The target is a nucleoside-diphosphate sugar epimerase/dehydratase from Waltera, possibly a single domain of it: MYNGVYTIEQYAYMHDTLMKWLKNKINGKSLGQRLLEMDISKVAIYGANELGKMVYNDIKESDVRVECFVDKNADKYSSSAEEIPVIKPSEISLLEKESYVLITPEYYFYEILTDLREKGITQERIISLAMIV

The starting binder is an antibody Fv: VH: DVQLQESGPSLVKPSQTLSLTCSVTGDSITKIQSSWIRKFPGNRLEYMGYVSGSGKTFYNPSLKSRISITRDTSKNQYYLDLNSVTTEDTATYYCANRKLYYWGQGTLVTVSA VL: DIVLTQSPATLSVTPGNSVSLSCRASQSVYKRLHWYQQKSHESPRLLIKYATELVSGIPSRFSGSGSGTDFTLSINSVETEDFGMYFCQQLRTDLYTFGGGTKLEIK

Binder residues are marked HC (heavy chain) or LC (light chain) and numbered sequentially along each chain; unmarked residues belong to the target. All structures and binding outcomes here are computed, and none is measured.

The site centres on a helix carrying Tyr56, Lys60 and Glu61, and the loop from Ser62 to Glu67 that follows it. The HC reaches toward Asp39 on one side, and the LC covers Glu83, Ile84 and Pro85 on the other. Each candidate is compared with the working design, the best one so far.

## Candidate 1

Together, HC Gln33Arg, LC Arg32Tyr and LC Arg92Tyr are predicted to weaken binding. LC Tyr32 keeps the contacts with Val66 and Ile84 but drops the hydrogen bond to Tyr56, and LC Asp94 loses its salt bridge to Lys42. These losses may outweigh removing the like charge of LC Arg92 beside Arg65. HC Arg33 meets Asp63 as before. The starting design stays.

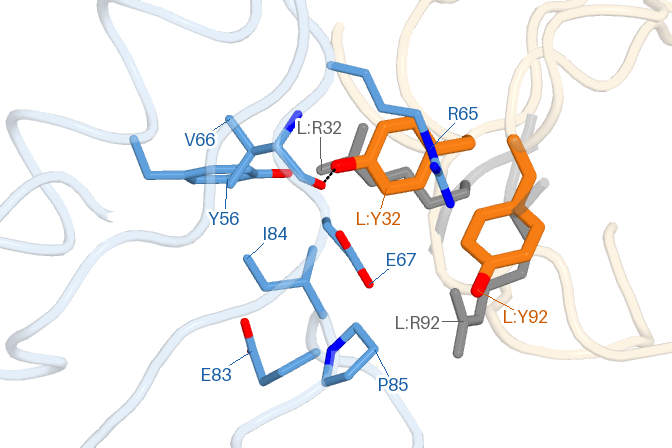
LC Arg32Tyr and LC Arg92Tyr near Tyr56, Arg65 and Ile84, with old side chains gray, new ones orange and target residues blue. Only one of the repeated predictions is pictured each time, with dashes for its possible hydrogen bonds; the discussion ignores those that don't recur across predictions.

## Candidate 2

The predicted outcome of LC Tyr30Met is a large loss of binding. The tyrosine in CDR-L1 rests against Ile84 and Pro85, whereas the variant cannot be placed reliably on the target. A flexible methionine may be a poor substitute for a flat ring on this nonpolar patch, and the edit is dropped.

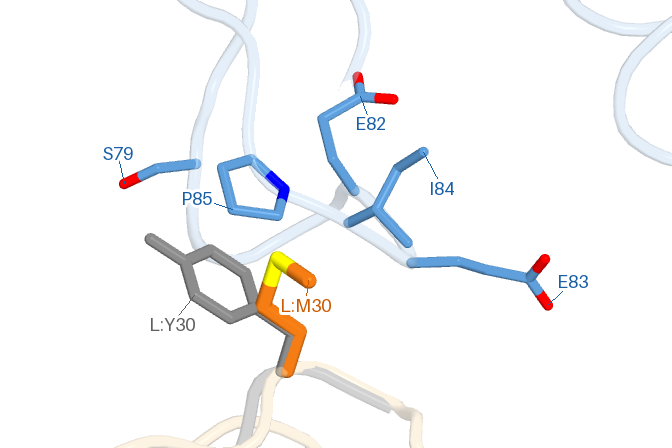
LC Tyr30Met, laid onto the earlier pose, beside Ile84 and Pro85.

## Candidate 3

In the mutant with HC Tyr101Gly, LC Lys31Ser and LC Arg32Tyr, modelled binding is greatly diminished. HC Gly101 gives up the hydrogen bond to Glu61, LC Tyr32 again lacks the one to Tyr56, and LC Tyr30 leaves Ile84. LC Ser31 retains the backbone pairing with Glu83. New HC contacts with Asp39 and Ser41 apparently cannot compensate, and none of the edits is kept.

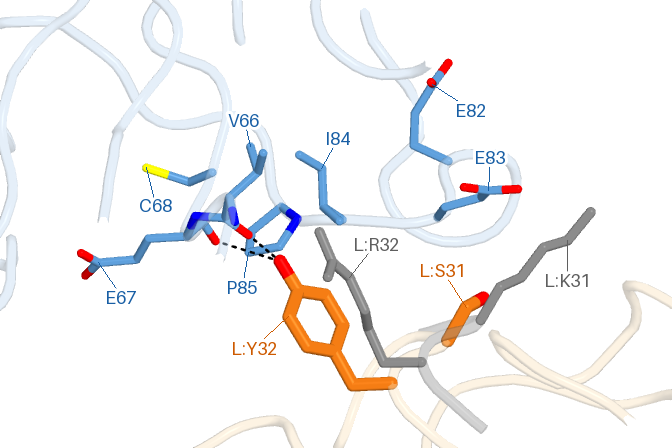
LC Arg32Tyr and LC Lys31Ser near Val66, Glu83 and Ile84.

## Candidate 4

Calculations indicate that HC Ile32Tyr, HC Tyr101Arg and LC Arg32Gln together favor complex formation. LC Gln32 keeps the contacts with Tyr56 and Ile84 and bonds to the backbone of Glu83 in place of Val66. Nearby, CDR-L3 gains hydrogen bonds to Arg65 and Glu67. HC Tyr32 only grazes the target, and HC Arg101 loses the bond to Glu61. The contacts suggest a better LC fit, although no single edit can be credited. All three enter the working design.

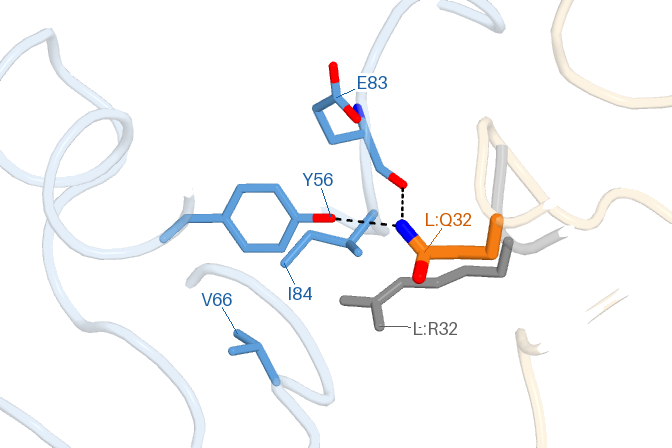
LC Arg32Gln among Tyr56, Val66, Glu83 and Ile84.

## Candidate 5

HC Lys56His, HC Lys99Tyr and LC Tyr30Ile leave the Fv a much weaker predicted binder. Beforehand, HC Lys56 forms a salt bridge with Asp39, HC Lys99 bonds to the backbone of Ser62 and Val64, and LC Tyr30 covers Glu83 to Pro85. The variant has no dependable pose, so any of these substitutions could be responsible. All are discarded.

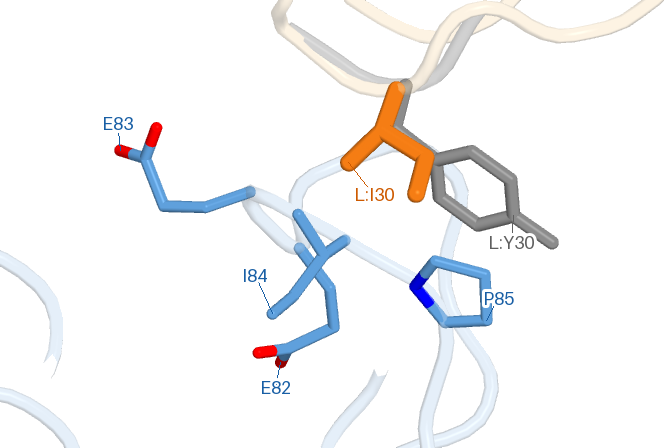
LC Tyr30Ile, superimposed on the earlier pose, beside Glu83, Ile84 and Pro85.

## Candidate 6

HC Gly53His improves predicted binding. The glycine in CDR-H2 makes no lasting contact, while histidine lies against Leu36 and hydrogen bonds to its backbone. The gain probably comes from extending the interface onto this helix. The edit is carried forward.

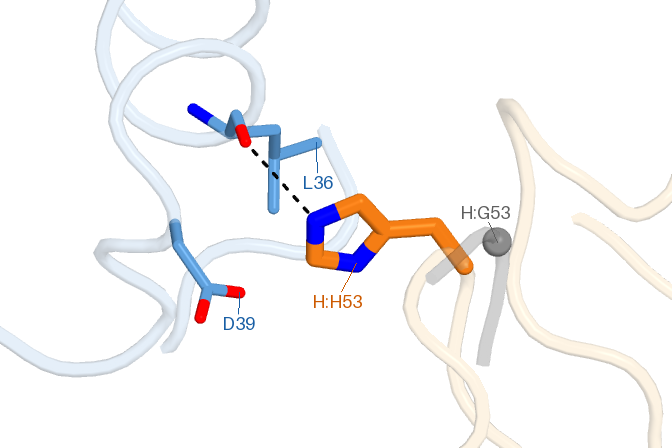
HC Gly53His near Leu36 and Asp39.

## Candidate 7

For LC Gln32Arg, the computed outcome is a large loss of target engagement. The restored arginine still bonds to Tyr56 but lacks glutamine's contacts with Glu83 and Ile84, and LC Arg92 loses its bond to the Glu67 backbone. This reversal isolates one edit from candidate 4 and suggests that the shorter, neutral amide fits better. Glutamine stays.

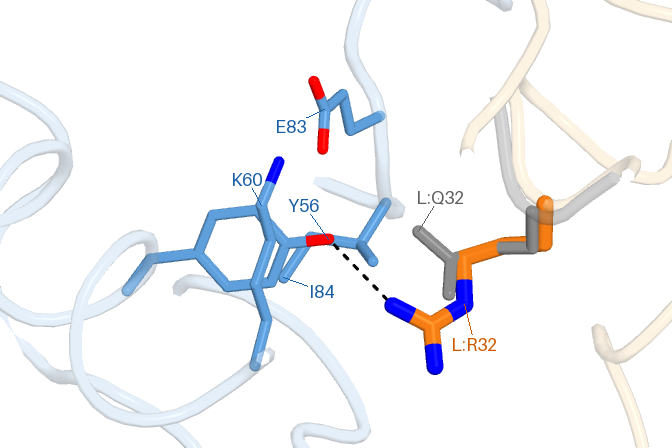
LC Gln32Arg near Tyr56, Lys60, Glu83 and Ile84.

## Candidate 8

In the HC Gln33Leu mutant, predicted binding is enhanced. This CDR-H1 position hydrogen bonds to Asp63 through its own backbone, so leucine preserves the bond while adding packing against Leu36 and Ser41. A nonpolar side chain plausibly suits Leu36 better than an amide does. In CDR-H2, contacts with Asp39 and the Glu37 backbone are added, although HC His53 no longer leans on Leu36. The edit joins the working design.

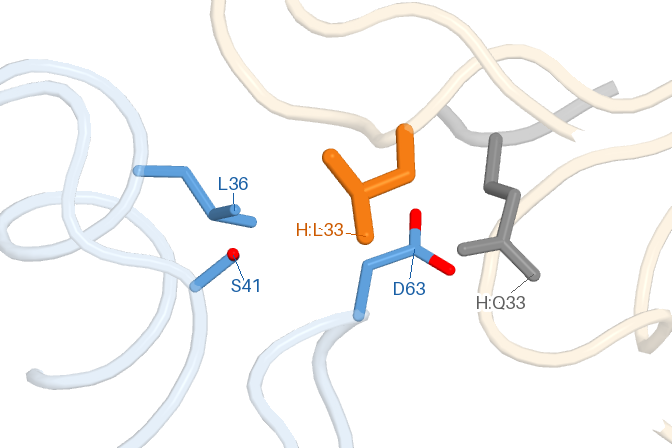
HC Gln33Leu with Leu36, Ser41 and Asp63.

## Candidate 9

Calculations indicate that HC Tyr32Glu is roughly neutral toward complex formation. Either side chain only brushes Leu36 and Asp63, which may explain why the new charge is tolerated. HC Lys31 gains contact with Glu37, while HC Arg98 loses its bond to the Glu61 backbone. Tyrosine is retained.

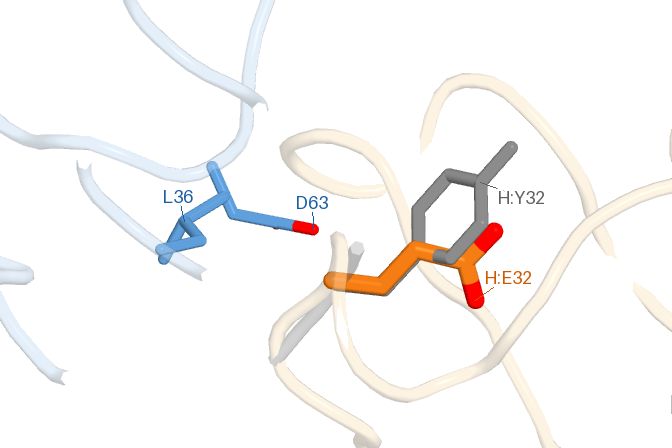
HC Tyr32Glu near Leu36 and Asp63.

## Candidate 10

LC Arg92Tyr leaves the Fv about as good a predicted binder. Tyrosine in CDR-L3 keeps the backbone bond to Arg65 and the packing against Pro85. It removes a like charge near Arg65 but forfeits the bond to Glu67, and these effects may cancel. The edit is not adopted.

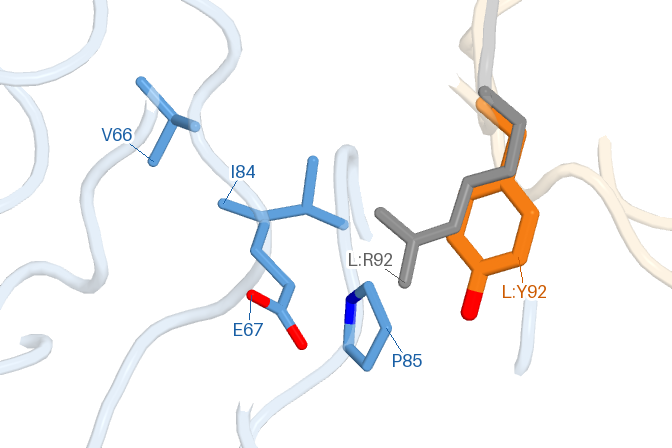
LC Arg92Tyr near Val66, Glu67 and Pro85.

## Candidate 11

LC Gln32Tyr weakens modelled binding. The ring still touches Ile84, but a bond to the Val66 backbone replaces those to Tyr56 and Glu83, and LC Tyr30 loses contact with Glu83. Glutamine, which stays, appears better able than tyrosine or arginine to bridge Tyr56 and the Glu83 backbone.

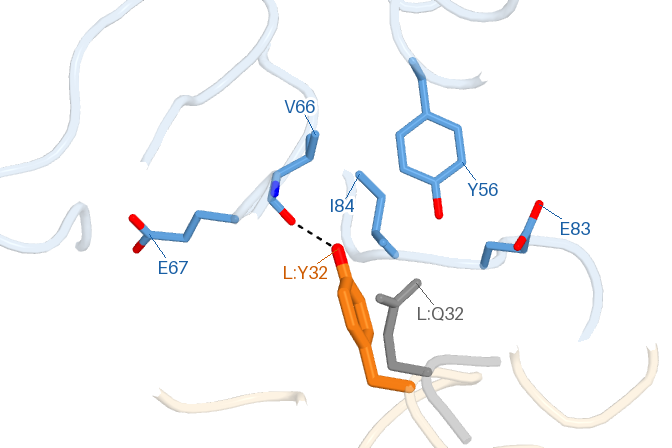
LC Gln32Tyr among Tyr56, Val66, Glu83 and Ile84.

## Candidate 12

The expected outcome of HC Tyr50Asp, LC Gln32Ser and LC Glu53His is a large loss of binding. In the working design, HC Tyr50 skims Ser41 and Lys42, LC Gln32 links Tyr56 to Glu83, and LC Glu53 forms a salt bridge with Lys60. Serine may be too short for that link, and histidine lacks the negative charge, but without a trustworthy pose the cause remains open. The edits are set aside.

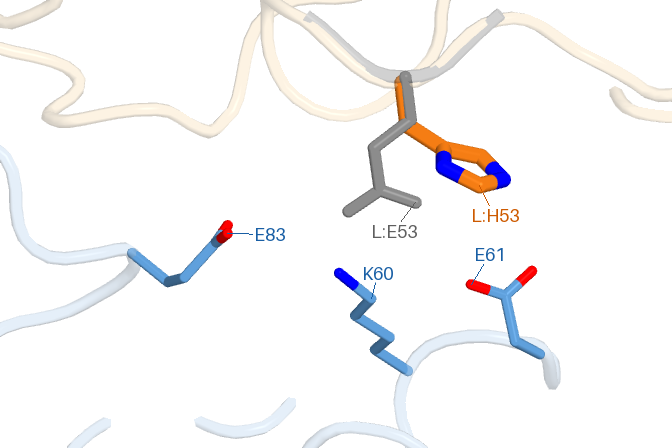
LC Glu53His, laid onto the earlier pose, near Lys60, Glu61 and Glu83.

## Candidate 13

In the HC His53Tyr mutant, computed binding is essentially preserved. Both rings rest on Glu37 and bond to its backbone, although tyrosine lacks the bond to Leu36. Reaching the helix seems to matter more than which polar ring does so. Histidine remains.

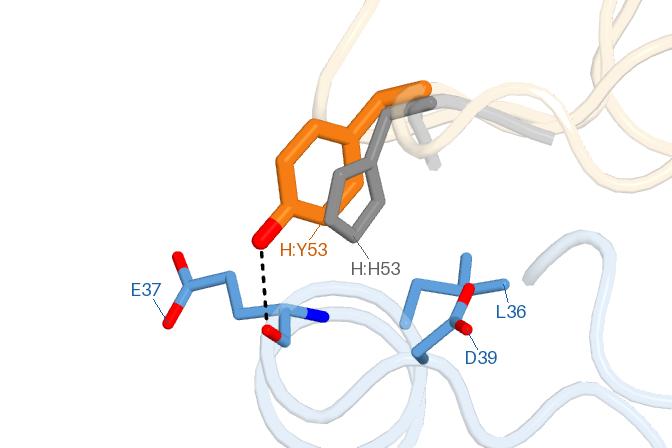
HC His53Tyr beside Leu36, Glu37 and Asp39.

## Candidate 14

By calculation, HC Arg98Lys is about neutral toward complex formation. Lysine in CDR-H3 loses the bond to the Glu61 backbone, and HC His53 loses its bond to Glu37, so both appear dispensable. The bond from this position's own backbone to Asp63 persists. Arginine is kept.

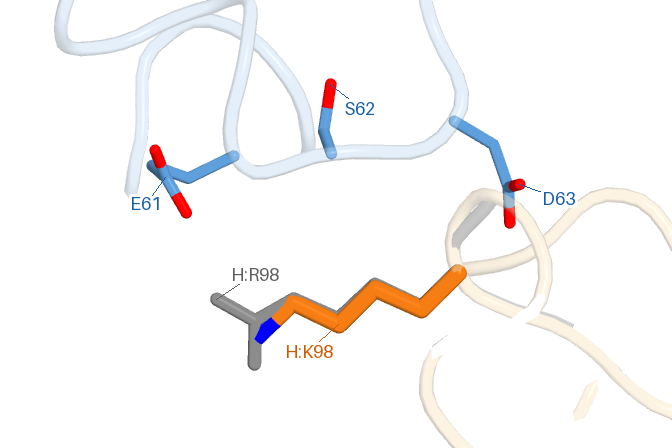
HC Arg98Lys near Glu61, Ser62 and Asp63.

## Candidate 15

HC Arg98Tyr is predicted to leave an about equally good binder. Tyrosine keeps the bonds to Glu61 and Asp63 and adds packing against Glu61 and Ser62, while HC His53 again loses its bond to Glu37. Positive charge thus seems unnecessary here. The working design is unchanged.

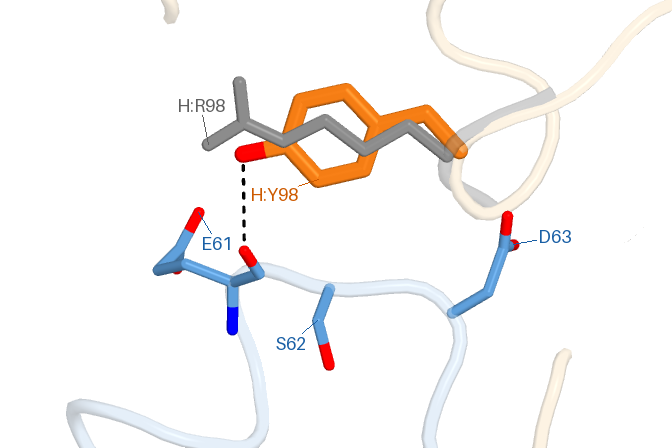
HC Arg98Tyr near Glu61, Ser62 and Asp63.

## Candidate 16

LC Tyr30Leu sharply weakens predicted binding. With the ring over Glu83, Ile84 and Pro85 removed, the placement of the Fv becomes uncertain. Leucine fares like methionine, suggesting that nonpolar character alone cannot replace tyrosine's shape or hydroxyl. The edit is rejected.

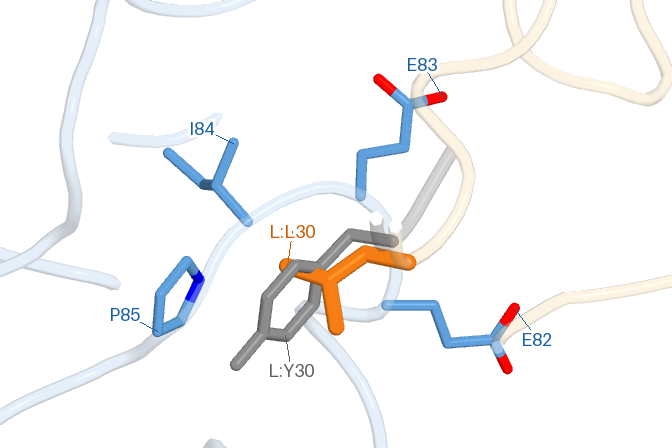
LC Tyr30Leu, superimposed on the earlier pose, beside Glu83, Ile84 and Pro85.

## Candidate 17

The modelled outcome of LC Thr93Ser is little change in engagement. Both residues make only glancing contact with Arg65, so threonine's methyl group probably contributes little. Threonine stays.

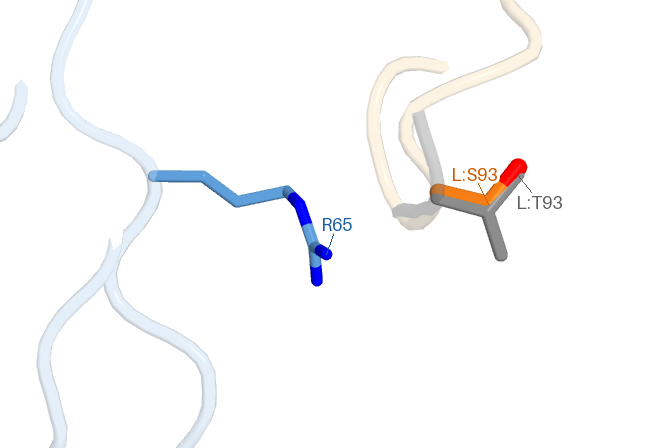
LC Thr93Ser beside Arg65.

## The final design

The best design is candidate 8, which carries HC Ile32Tyr, HC Gln33Leu, HC Gly53His, HC Tyr101Arg and LC Arg32Gln. It is predicted to bind far better than the start, and its interface is modelled with confidence.

Its sequence is: VH: DVQLQESGPSLVKPSQTLSLTCSVTGDSITKYLSSWIRKFPGNRLEYMGYVSHSGKTFYNPSLKSRISITRDTSKNQYYLDLNSVTTEDTATYYCANRKLRYWGQGTLVTVSA VL: DIVLTQSPATLSVTPGNSVSLSCRASQSVYKQLHWYQQKSHESPRLLIKYATELVSGIPSRFSGSGSGTDFTLSINSVETEDFGMYFCQQLRTDLYTFGGGTKLEIK

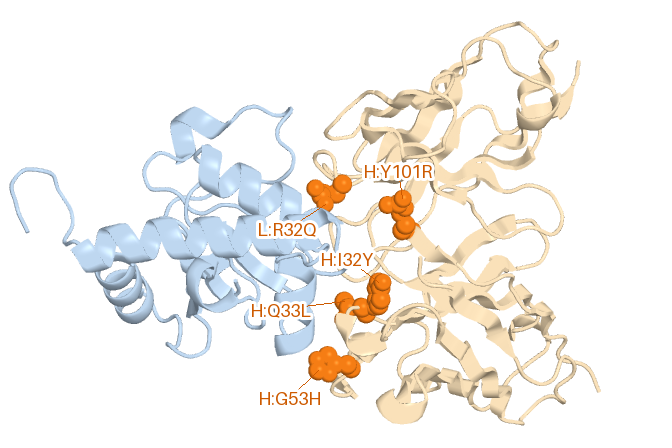
The final complex, with the target pale blue, the binder pale orange and the side chains that differ from the start as orange spheres.

## What the target wants

On the LC, the predictions favor tyrosine at position 30, lying over Glu83 to Pro85, and glutamine at 32, bridging Tyr56 and the Glu83 backbone. On the HC, they favor nonpolar leucine at 33 against Leu36, and histidine or tyrosine at 53 against Glu37.

The modelled interface also uses HC Lys99 to grip the backbone around Ser62, with salt bridges from HC Lys56 to Asp39, LC Lys49 to Glu61, LC Glu53 to Lys60, and LC Asp94 to Lys42 and Arg65. These seem worth keeping, though none is tested alone. HC positions 32 and 98 and LC positions 92 and 93 tolerate the single edits tried.

The predictions disfavor aliphatic replacements for LC Tyr30, and arginine or tyrosine in place of LC Gln32.